A binder for this site on a nuclear transport factor 2 family protein from Sphingomonadaceae has a mixed surface to satisfy. Aromatic and aliphatic side chains, which favor burial, lie among charged ones, which need water or a polar partner. The problem is to cover the first kind without stranding the second.

The target sequence: MSEDHILDRFFNSMQGCRTDIVRECLTEDAIVWHSFDRVAMTPDDVVKSWEAIAARYTETSVTDIRRQTTPTGFVQQHLFVVRAGDGPRKAWPVCVVVQIADGRIARLDEYIDLSGGFEPAEGDLVTPGL

The starting nanobody: DVQLQASGGGSVQAGGSLRLSCVASQNIFRLEANGWYRQVPGSQRERVALINIMYTIYAGSVEGRFTISRDNAKNSIYLQMNNLKPEDSAVYYCRAVRSDEYWGQGTQVTVSS

Structure prediction before any mutation:
Amino acid sequence: MSEDHILDRFFNSMQGCRTDIVRECLTEDAIVWHSFDRVAMTPDDVVKSWEAIAARYTETSVTDIRRQTTPTGFVQQHLFVVRAGDGPRKAWPVCVVVQIADGRIARLDEYIDLSGGFEPAEGDLVTPGL
Amino acid sequence: DVQLQASGGGSVQAGGSLRLSCVASQNIFRLEANGWYRQVPGSQRERVALINIMYTIYAGSVEGRFTISRDNAKNSIYLQMNNLKPEDSAVYYCRAVRSDEYWGQGTQVTVSS
């Protein structure tokens, strides 16, 4: 499947709000940044955001993963998918630029246009390798 | 041109409450990242609260006391501030981010002990 467990471990922790895993995946002084608000988030801020996501959505996933290794980490494109209860799914295309230190995420810059969310069709949720 | 008008500041004693309002001249708060920031003279601007379509987060110093909310029909965001402390005294600015970044003019909050 994936040679890079750290990003899968990190993003998969949103489902079920595994905040202990979030903290294990991030260095103590890590910064997570999003293009939509241009805010540098600490690990504590990330934990809070995932708690807020879990309070709002019953399903979260990252699909259609395309990942490339860089000299200092990874670049990953994916589809971020959410669902609240029995409602329709909503998805956003995402690109993250990630820096790794000591096997953990030291910096993650997420490029996402929040206004670009859409209701995905069945074929839009294709798992990589298909 | 988009304009943000902040209001609702004032003077209160410690333990009191205030509600800040920020009205946009256009429907800008919908689906975008919005927030409240505060600044004490001589210090950098501090993020107080952030709201977007995915989540809401607060500065640790205000969590449990402040609540950000949005009313898209009125093109407004709000900050309900309860159990105010003297260290909450600052000028409060609303912010909206879409393609550009927009700031309100600020509203003063003064909390006396």

All structures and changes in binding here come from computation, not measurement. Residues are numbered sequentially along each chain, without an antibody numbering scheme. Each round makes substitutions in the nanobody and compares the result with the parent sequence, the best design so far.

## Round 1: N52E/Y55N

Both positions are in CDR2, where N52 rests against target L114 and Y55 against target F36, S49 and I53. The variant ranks worse, and the model cannot place it with confidence. Putting a charge beside leucine while removing an aromatic ring probably suits this greasy patch poorly.

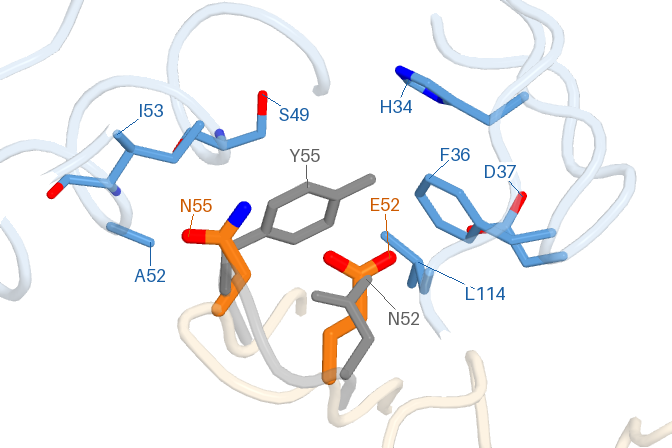
Y55N and N52E near target F36, I53 and L114, with the variant laid onto the earlier pose (old side chains gray, new ones orange, target residues blue). Here and below, any dashes link polar atoms that lie close in one sampled model; the text counts only contacts that most of the models share.

## Round 2: I53Q/R95Y

Nanobody I53 touches target L114 and makes a backbone hydrogen bond to target R56. In CDR3, R95 hydrogen-bonds to the backbone of target D37. The pair is predicted to diminish binding. No reliable pose emerges, though tyrosine may be unable to reproduce arginine's hydrogen bond.

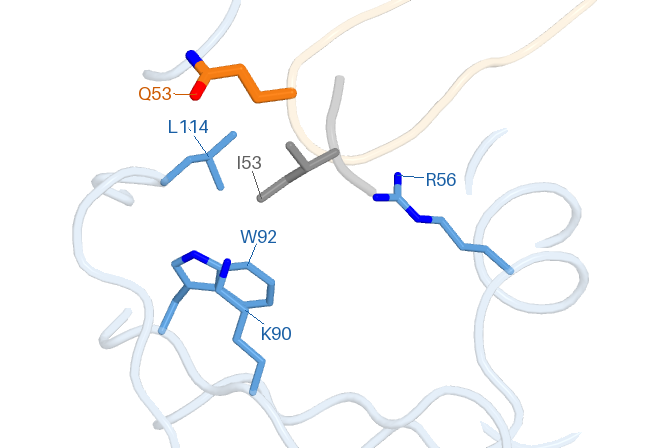
I53Q with target R56, K90, W92 and L114.

## Round 3: Y55F/I57L

Y55 lies on target F36, S49 and I53, and its CDR2 neighbor I57 on target K48 and S49. This variant ranks better and becomes the parent sequence. F55 keeps the same partners, while L57 meets target D45 and K48. Shedding a hydroxyl may make the ring easier to bury, or leucine may fit the helix better.

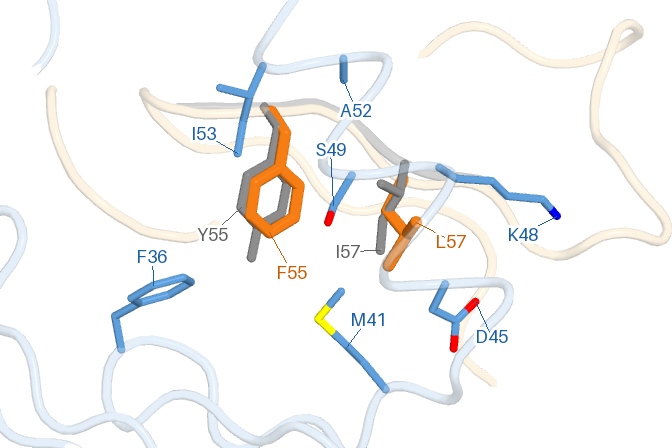
Y55F and I57L with target F36, D45, K48, S49 and I53.

## Round 4: T56S/R98Y

T56 in CDR2 only grazes target A52, as R98 in CDR3 does target R38. Predicted binding is essentially unchanged, so the parent sequence stays. S56 remains peripheral and Y98 finds no lasting partner. Elsewhere, nanobody E32 gains target L114 while F55 loses target F36, perhaps an even trade.

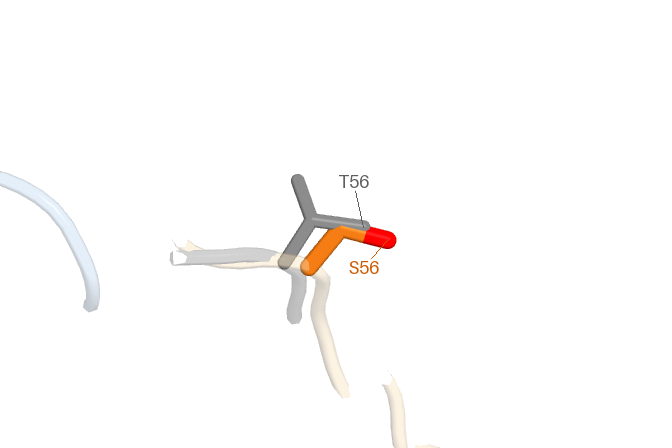
T56S, with no target residue close enough to draw.

## Round 5: T56I/V97I/R98L

All three original residues are marginal: T56 brushes target A52, V97 target F36 and R38, and R98 target R38. By the model, the variant is less likely to bind. Its pose is uncertain, and such faint original contacts do not explain the decline.

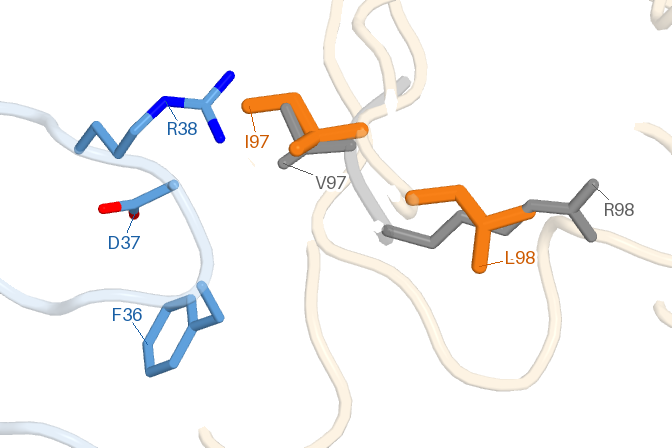
V97I and R98L near target F36, D37 and R38.

## Round 6: A33L/I53V/L57F

A33 in CDR1 sits against target F36 and D37. Nanobody I53 now touches target W92, with backbone bonds to target R56 and Y57, and L57 meets target D45 and K48. The trio ranks far worse, with no dependable pose. Larger side chains at 33 or 57 may crowd the interface, though valine could also contribute.

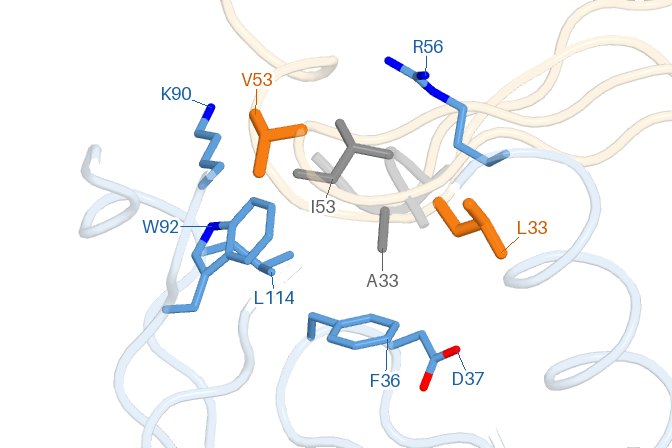
I53V and A33L near target F36, D37, W92 and L114.

## Round 7: L31F/E32Q/M54L

In CDR1, L31 skims target L114 and S115, and E32 has no stable contact. M54 in CDR2 nestles among target F80, W92 and L114. These substitutions are predicted to boost binding greatly, and all are carried forward.

F31 has no steady partner, but Q32 packs against target F36 and hydrogen-bonds to the backbone of target L114. Its amide can donate a hydrogen bond, which glutamate's carboxylate cannot. L54 keeps methionine's partners and adds target Y57, suggesting that a branched side chain fills this pocket well. Their separate shares of the gain are unknown.

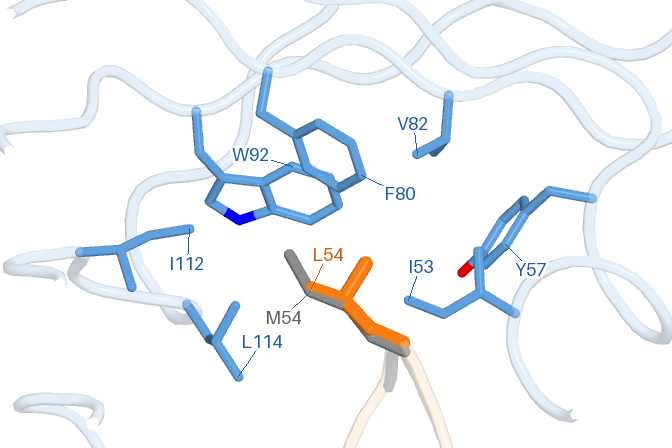
M54L among target Y57, F80, W92 and L114.

## Round 8: I53R/L54A/Y58H

Nanobody I53 lies against target K90, W92 and L114, L54 fills the aromatic pocket, and Y58 in CDR2 grazes target K48. The variant is far less likely to bind, by the model. R53 loses target K90 and W92, A54 scarcely reaches the target, and F55 slips off target I53, although H58 gains a backbone bond to target K48. Emptying the pocket is a likely cost, as is bringing arginine into a positively charged neighborhood.

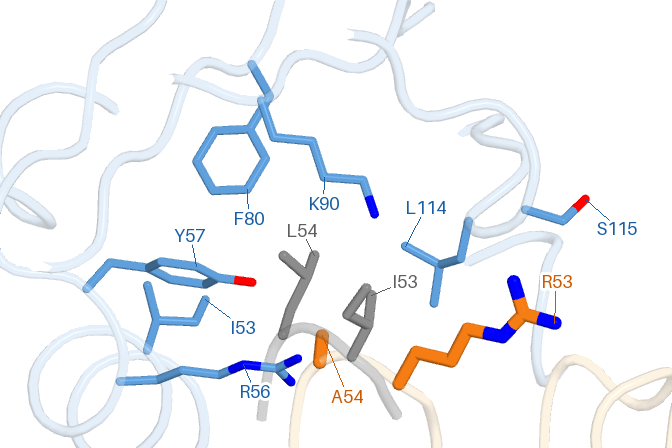
I53R and L54A with target R56, Y57, F80, K90 and L114.

## Round 9: L50F/N52S/S99Y

L50 in CDR2 touches target V39, N52 touches target F36 and L114, and S99 in CDR3 makes a backbone hydrogen bond to target R38. The combination ranks far worse and cannot be placed reliably. The new rings may not fit, or serine may leave a gap.

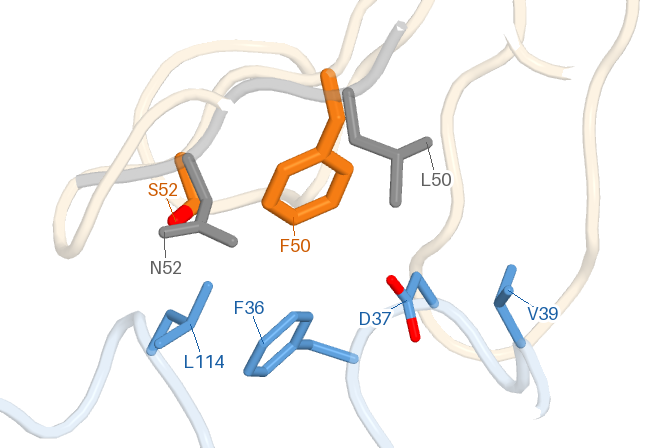
N52S and L50F near target F36, V39 and L114.

## Round 10: N52V/F55Y/S99D

N52 and S99 start as in the previous round, while F55 contacts target F36, M41, S49 and I53. The model predicts sharply diminished binding. V52 keeps its partners, but Y55 loses target F36 and M41, D99 loses the bond to target R38, and nanobody L50 leaves target V39. A cost for the hydroxyl would agree with round 3, though neither round isolates it.

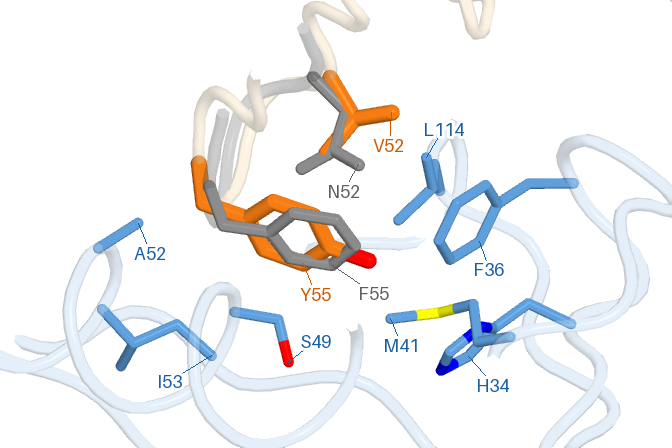
F55Y and N52V with target F36, M41, I53 and L114.

## Round 11: A33S/T56D

A33 now only brushes target F36 and D37, and T56 does the same to target A52. The variant ranks better and takes over as the parent sequence. Both new side chains stay at the fringe, but nanobody N52 and L54 gain backbone hydrogen bonds to target R56. D56 lies near that arginine, so its negative charge may help settle CDR2, even without a salt bridge.

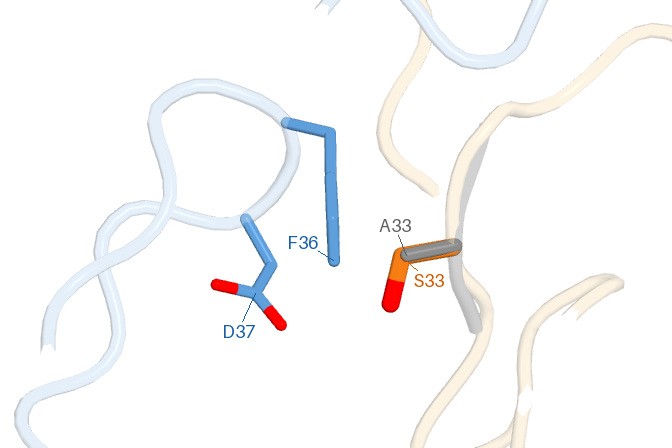
A33S beside target F36 and D37.

## Round 12: I28L/I53E

I28 in CDR1 has no lasting target contact. Nanobody I53 packs against target W92 and L114, with backbone bonds to target R56 and Y57. The ranking holds about level, and the parent sequence is kept. L28 remains unengaged, and F55 picks up target H34. E53 preserves the backbone bonds and forms a salt bridge with target K90 but gives up L114, so the new charge pair may only offset lost packing.

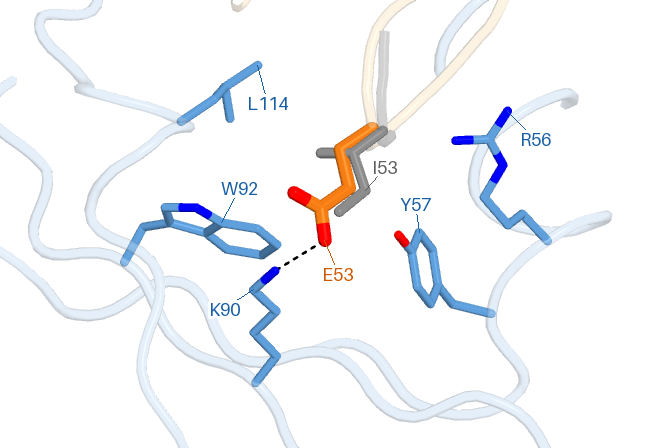
I53E with target R56, Y57, K90, W92 and L114.

## Round 13: I53E/R95H

The same substitution at 53 is paired with a change to R95, which bonds to the backbone of target D37 despite lying near the like-charged target R38. The variant is less likely to bind, by the model. E53 behaves as before, H95 makes no steady contact, and Q32 stops packing on target L114. Given round 12, the likelier cause is histidine falling short of arginine's reach.

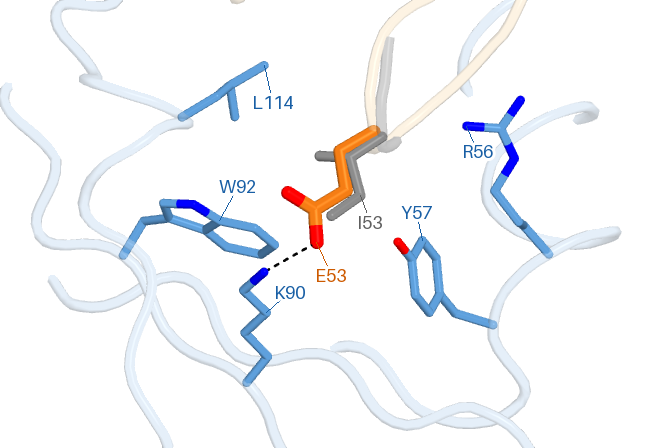
I53E in the R95H variant, with target K90, W92 and L114.

## Round 14: I53E/E101W

I53E now accompanies a change to E101 in CDR3, which only skims target R38. This pair ranks far worse. E53 again pairs with target K90, and W101 packs against R38. CDR1 gains contacts, including target D113 and S115, but Q32 loses its packing on target L114 and L57 loses target M41. Tryptophan's bulk may shift the interface, or the negative charge near R38 may be missed.

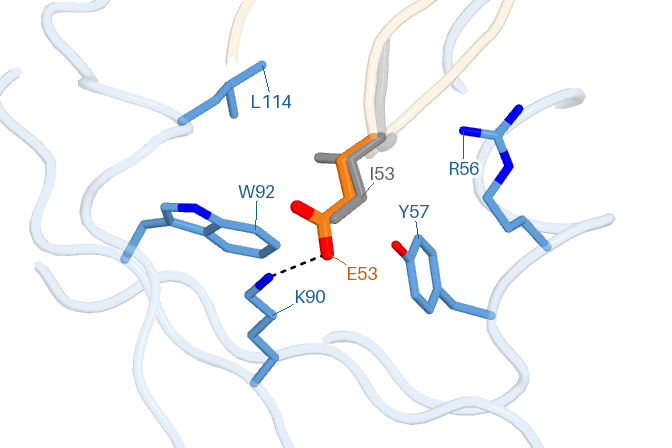
I53E in the E101W variant, with target K90, W92 and L114.

## Round 15: I53E/R98G/S99R

Alongside I53E come changes to R98, which has no stable contact, and S99, which now only grazes target R38. Predicted binding hardly moves, and the parent sequence stands. E53 forms its salt bridge and Q32 gains a hydrogen bond to target D113, while G98 and R99 contribute almost no contact. This stretch of CDR3 appears to tolerate some change.

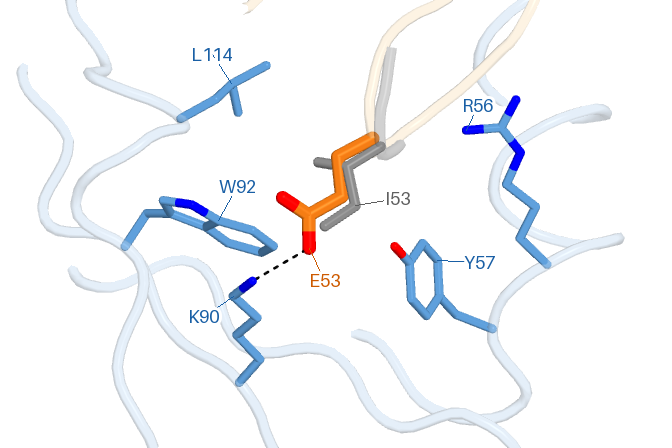
I53E in the R98G/S99R variant, with target K90, W92 and L114.

## What this target wants

The best design comes from round 11. It carries L31F/E32Q/A33S/M54L/Y55F/T56D/I57L, ranks far better than the start, and has a confidently predicted interface.

Its sequence: DVQLQASGGGSVQAGGSLRLSCVASQNIFRFQSNGWYRQVPGSQRERVALINILFDLYAGSVEGRFTISRDNAKNSIYLQMNNLKPEDSAVYYCRAVRSDEYWGQGTQVTVSS

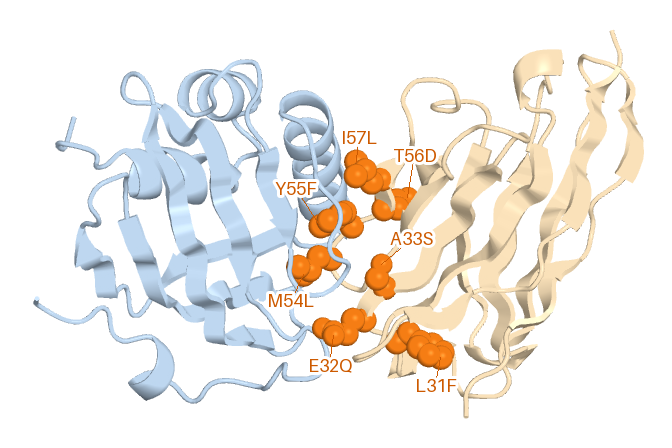
The final complex, with the target pale blue, the nanobody pale orange and side chains that differ from the start as orange spheres.

The predictions favor a largely hydrophobic CDR2: leucine at 54 in the pocket of target Y57, F80, W92 and L114, phenylalanine at 55 against target F36, M41 and I53, and leucines at 50 and 57 over target V39 and M41. Position 53 bonds through its backbone and accepts isoleucine or glutamate.

Around that core, the favored design keeps amides at 32 and 52, a small residue at 33 and aspartate at 56. R95 reaches the backbone of target D37, and framework R47 and E63 form salt bridges with target D45 and K48.

Since substitutions were tested in groups, the warnings are tentative. The predictions argue against shrinking 54, making 55 more polar, replacing N52 or R95, putting a positive charge at 53, and adding bulk at 33, 50, 57 or 101.